# Fitting a minibinder to a nucleotidyltransferase domain

A largely helical protein surface poses a chemical problem: a binder must cover exposed hydrocarbon while accommodating the charged and polar groups beside it. The site on this bacterial nucleotidyltransferase domain-containing protein offered such a mixture, and the starting 65-residue minibinder met it with two helices. All structures and changes in binding described here were computed, and none was checked by experiment.

Target sequence: MTKLQTPTTPQPNEEPQASDASLRKVLEKFPEITLAMLFGSVAQGTATASSDLDIAVAARHHLSAEQKMALITALADHTGRPIDLIDLNSIGQPLLSQIVMHGRRVLGSAAAHGELISRHLVEMADFMPLLNRILKERREAWIGK

Starting binder sequence: MKSKKEALYIILKMYNELVKIFFSIFKQYDENEHGDSKGISKEDLIELIIVVIIKFIKLVKKLLR

Each design was compared with the parent sequence, meaning the best binder up to that point. Edits always refer to the binder.

## 1. S24E, E47K, L48I and L59F

When S24E, E47K, L48I and L59F were introduced, the predicted complex was weaker. On the first helix, binder Ser24 had hydrogen-bonded to the backbone of target Met101, whereas glutamate only grazed that residue. On the second, the edits at 47 and 48 preserved their contacts, and Phe59 reached target Ala125 as well as Val122. The lost hydrogen bond was a plausible cost, but the binder also shifted, and no edit was isolated. The starting sequence remained the parent.

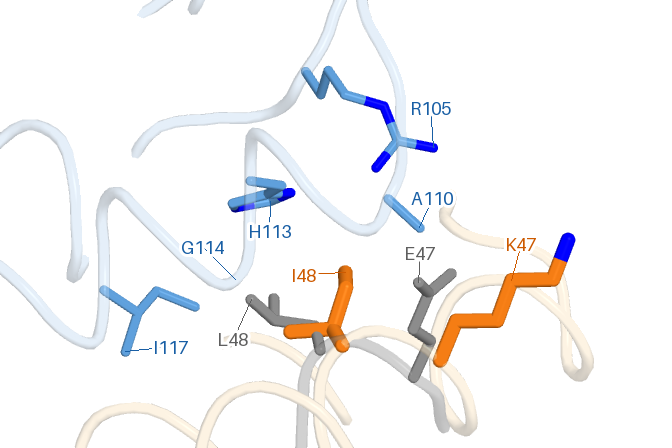
L48I and E47K near target Arg105, Ala110 and His113, with old side chains gray, new ones orange and target residues blue. Dashes in these pictures mark polar contacts in a single prediction; the text follows the consensus of the predictions, so the two can differ.

## 2. E17N, Q28P, K55R and L59G

E17N, Q28P, K55R and L59G seemed to diminish predicted affinity sharply, and were discarded. No reliable binding arrangement emerged. In the parent, binder Glu17 and Gln28 had hydrogen-bonded to target His120 and the Gly103 backbone, respectively. Binder Lys55 had paired with target Glu115, and Leu59 had rested on target Val122. Proline and glycine both tend to destabilize helices, so the fold itself may have suffered.

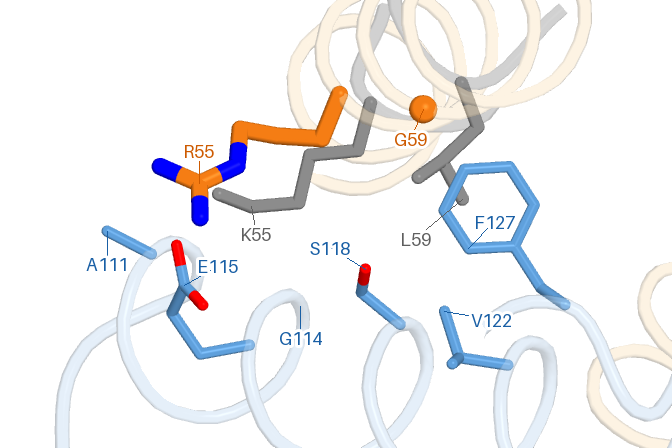
K55R and L59G, overlaid on the parent's pose, near target Glu115, Ser118 and Val122.

## 3. M14V, Q28V, I40L and E47N

With M14V, Q28V, I40L and E47N, predicted binding got much worse, and the edits were dropped. The binder's position was too uncertain to reveal new contacts. Valine is shorter than binder Met14, which had lain against target Leu121 and Ala125, and its side chain cannot replace the hydrogen bond of Gln28. Either could have mattered, as could the accompanying edits.

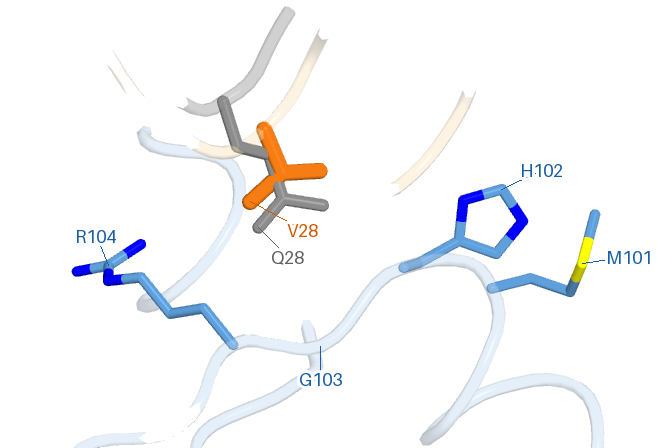
Q28V beside target Met101, Gly103 and Arg104.

## 4. L48F

L48F alone appeared to hurt binding badly in the prediction, and was rejected. Binder Leu48, on the second helix, had nestled against target Ala110 and His113. With phenylalanine, the model found no dependable placement, suggesting that the space could not accept a broad, rigid ring.

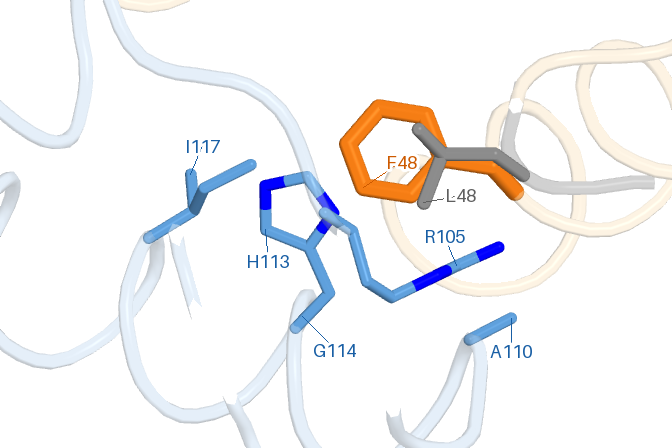
L48F among target Ala110, His113, Gly114 and Ile117.

## 5. I10L, E17A, K20L and I40L

With I10L, E17A, K20L and I40L, the binder was expected to bind less tightly, so the parent stayed. Binder Ala17 touched target Met124 but gave up glutamate's hydrogen bond to His120 and its packing on Leu121. Binder Leu10 left target Ala125, and Leu20 only brushed Met101. In the binder's loop, Leu40 settled against target Arg105, apparently too little to compensate.

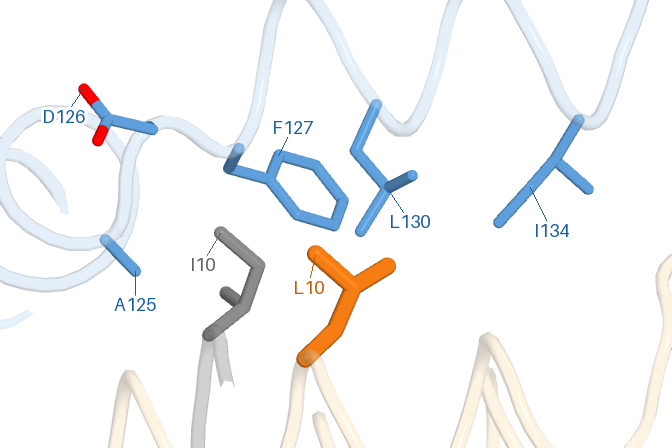
I10L near target Ala125, Leu130 and Ile134.

## 6. K13R, E17K, K20H and L48I

The predicted consequence of K13R, E17K, K20H and L48I was a loss of binding, and they were set aside. Binder Arg13 and Lys17 both reached target Phe127, but the hydrogen bond to His120 disappeared. As the binder shifted, its Ile10 lost target Ala125 and its His20 scarcely met Met101, while Ile48 kept leucine's partners. The new contacts seemed a poor exchange for the old.

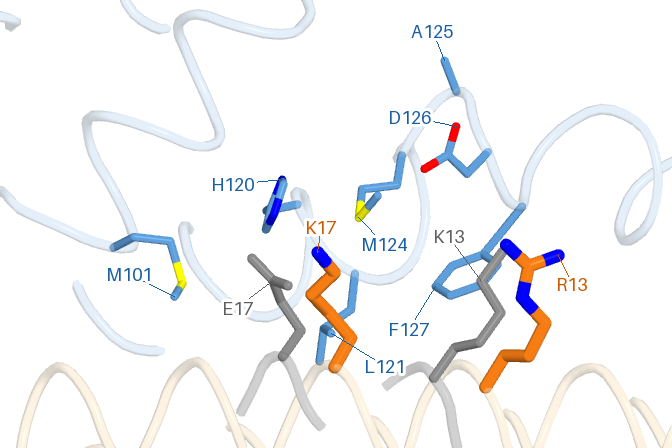
E17K and K13R near target His120, Met124 and Phe127.

## 7. V52W

When V52W was introduced, the predicted complex was far weaker, and the parent was retained. Binder Val52 had packed against target Ile117 from the second helix. Tryptophan yielded no trustworthy arrangement, probably because its double ring needed more room than these closely apposed helices allowed.

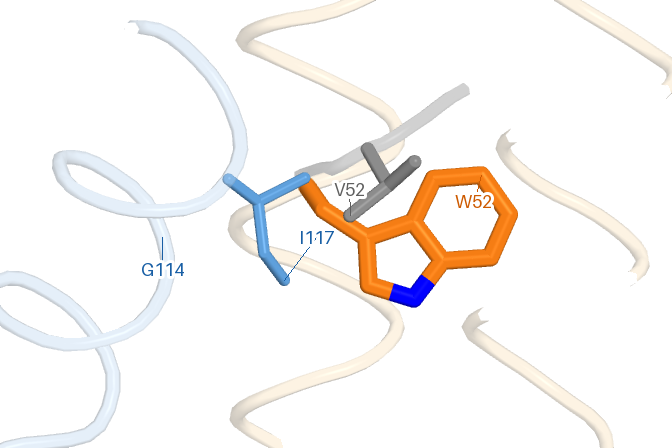
V52W beside target Gly114 and Ile117.

## 8. L18F

L18F seemed to diminish computed affinity greatly, and was not kept. Binder Leu18, on the first helix, had only grazed target Leu121, and phenylalanine made no persistent target contact. Binder Val51 meanwhile gained target Gly114. These small changes did not explain the loss, although the ring may have disturbed the binder's own packing.

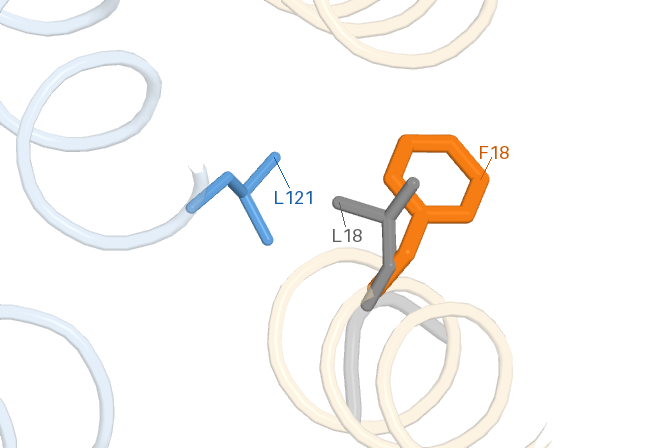
L18F near target Leu121.

## 9. N32E

When it came to N32E, predicted binding got much better, and this design became the parent sequence. Binder residue 32, on the first helix, made only glancing contact with target Arg104 both before and after. A negative charge near that arginine could have helped electrostatically, but no salt bridge appeared, and the contacts did not account for so large a gain.

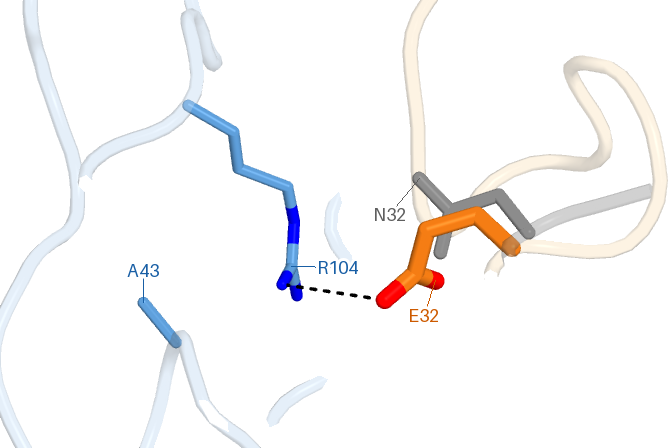
N32E near target Arg104 and Ala43.

## 10. K13Q

K13Q appeared to hurt predicted binding, and was discarded. In the new parent, binder Lys13 lay against target Ala125. The shorter, neutral glutamine lost that contact, and binder Met14 lost target Leu121. Binder Asp44 gained a salt bridge to target Arg105, and Leu59 reached Leu121, but these apparently did not offset the loosened first helix.

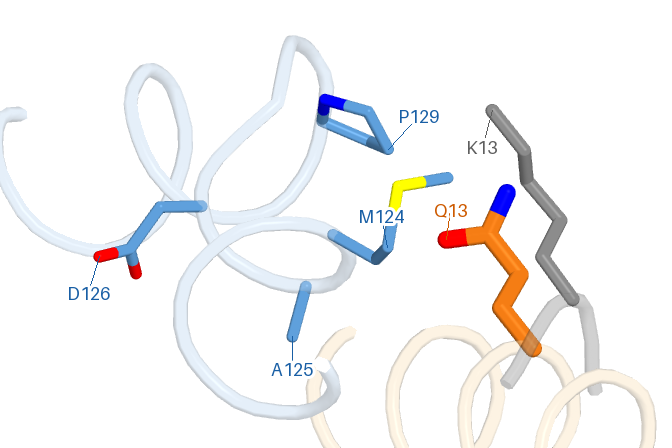
K13Q near target Met124, Ala125 and Asp126.

## 11. A7S, K13H, D44E and L48R

With A7S, K13H, D44E and L48R, the binder was expected to bind far less tightly, and none was carried forward. The modelled complex was too uncertain to interpret. Binder Leu48 had been packing on target His113 and Ile117, so arginine would have brought bulk and charge into a snug, largely nonpolar spot. That was a reasonable suspect, though the other edits could have contributed.

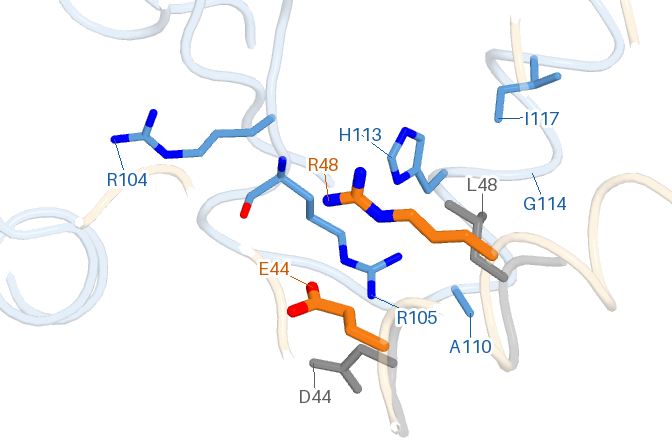
L48R and D44E, overlaid on the parent's pose, near target Arg105, His113 and Ile117.

## 12. K20I

For K20I, the computed consequence was a loss of binding, so lysine stayed. Binder Lys20 had only brushed target Met101 in this parent, whereas isoleucine packed against it. Binder Lys38 and Asp44 also gained contacts with target Arg104 and Arg105, respectively. The contacts therefore did not explain the result; perhaps this position preferred a flexible, charged side chain.

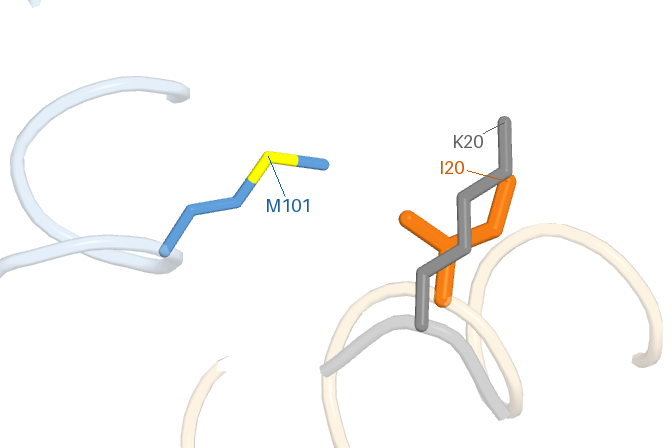
K20I beside target Met101.

## 13. E6A, Q28E, L59I and R65I

When E6A, Q28E, L59I and R65I were introduced, the predicted complex was much weaker, and they were rejected. Binder Ala6 lost glutamate's salt bridge to target Arg133. Binder Glu28 lay against target Arg104 but lacked the amide that had donated a hydrogen bond to the Gly103 backbone. Binder Ile59 largely withdrew from target Val122 and Phe127, and Ile65 lost a faint contact. The damage could not be assigned to one edit.

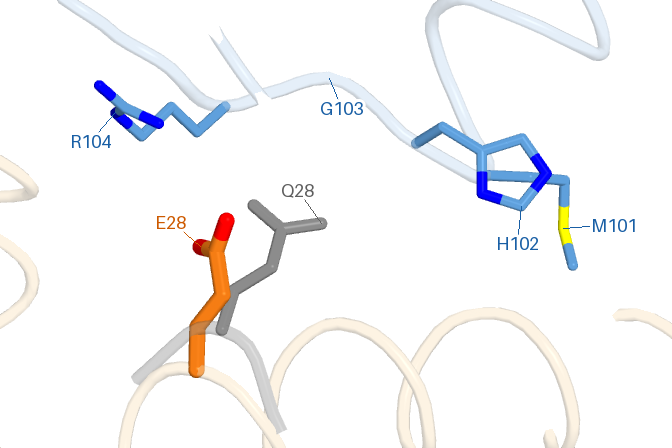
Q28E beside target Gly103 and Arg104.

## 14. K55D

K55D seemed to leave predicted affinity about intact, and the parent was unchanged. Binder Lys55 had stretched along target Gly114, Glu115 and Ser118, forming a salt bridge with Glu115. Aspartate reversed the charge and hardly reached them. The ion pair was apparently dispensable, as solvent-exposed salt bridges often are.

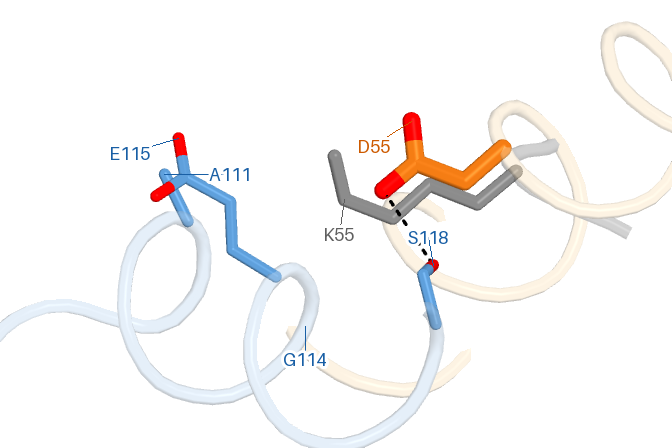
K55D near target Gly114, Glu115 and Ser118.

## 15. M14L, I25L, D36K and V51I

With M14L, I25L, D36K and V51I, predicted binding got better, and all four entered the parent sequence. Binder Leu14 kept target Leu121 and Ala125 while exchanging Phe127 for Met124. Binder Ile51 still covered target Ala110, Leu25 grazed His113 instead of Ile117, and Lys36 made no lasting contact.

Elsewhere, binder Ile10 gained target Met128, Gln28 gained Arg104, and Asp44 paired with Arg105, while binder Glu6 lost its salt bridge. A better nonpolar fit was plausible, but no single edit could be credited.

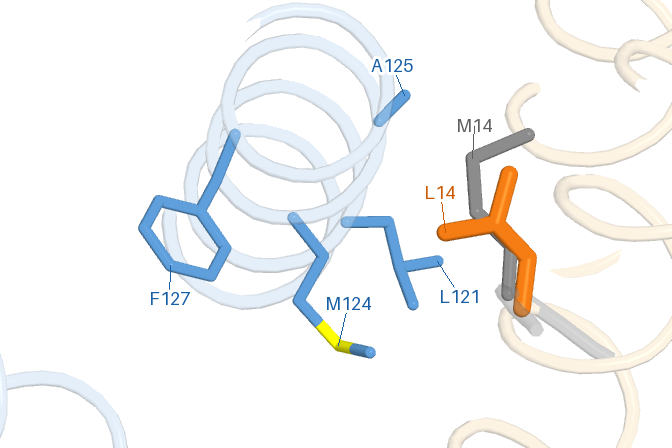
M14L among target Leu121, Met124, Ala125 and Phe127.

## 16. E6R, K13R, L14R and K38A

E6R, K13R, L14R and K38A seemed not to matter much for predicted binding, and were not adopted. Binder Arg13 and Arg14 both formed salt bridges to target Asp126 and hydrogen bonds to the target backbone. Binder Arg6 reached target Met128, and Ala38 removed a positive charge near target Arg104. However, binder Ile10 lost target Ala125, Met128 and Pro129. Polar gains may have balanced lost packing.

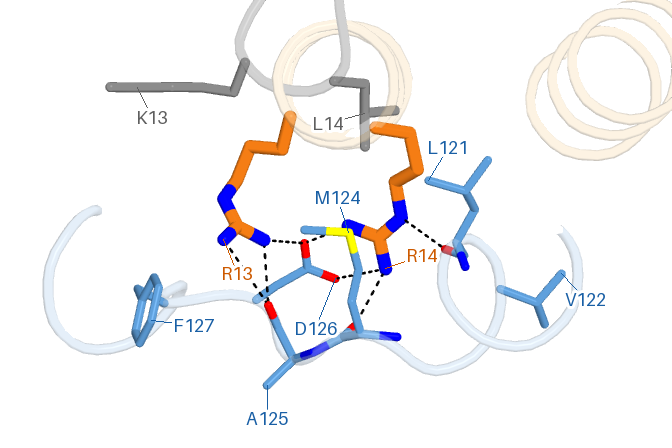
L14R and K13R near target Leu121, Met124, Ala125 and Asp126.

## What this target wants from a binder

The best binder was design 15, which carried M14L, I25L, N32E, D36K and V51I. It was predicted to bind far better than the start, with a confidently modelled interface.

Final binder sequence: MKSKKEALYIILKLYNELVKIFFSLFKQYDEEEHGKSKGISKEDLIELIIIVIIKFIKLVKKLLR

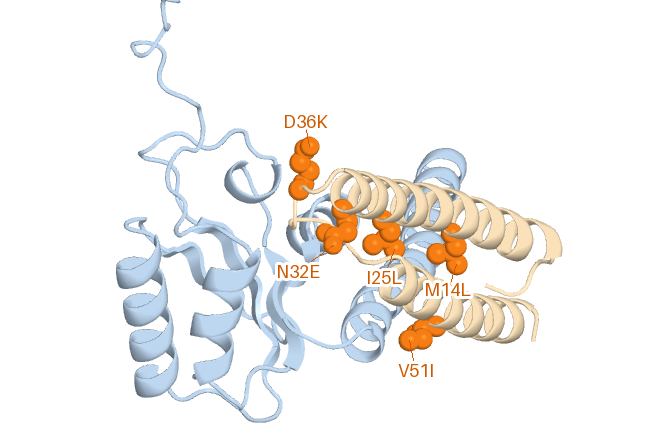
The final complex, with the target pale blue, the binder pale orange and side chains differing from the start as orange spheres.

The predictions favored moderately sized aliphatic side chains at binder positions 10, 14, 21, 48, 51, 52 and 59, covering the target from Val100 and Met101 through Ala110, Ile117 and Leu121 to Met128. Position 14 also tolerated arginine alongside other edits. Larger aromatics at 18, 48 and 52 were each strongly disfavored.

Among polar binder residues, the predictions favored keeping Glu17, Ser24 and Gln28, which hydrogen-bonded to target His120 and the backbones of Met101 and Gly103, although these were only ever edited in groups. Single edits supported glutamate at 32, lysine over glutamine at 13, and lysine over isoleucine at 20.

Salt bridges were a poor guide: the one from binder Lys55 was expendable, and the one from Asp44 appeared in both better and worse designs. Overall, the predictions favored preserving close packing and hydrogen bonds, and avoiding added bulk where the helices already met.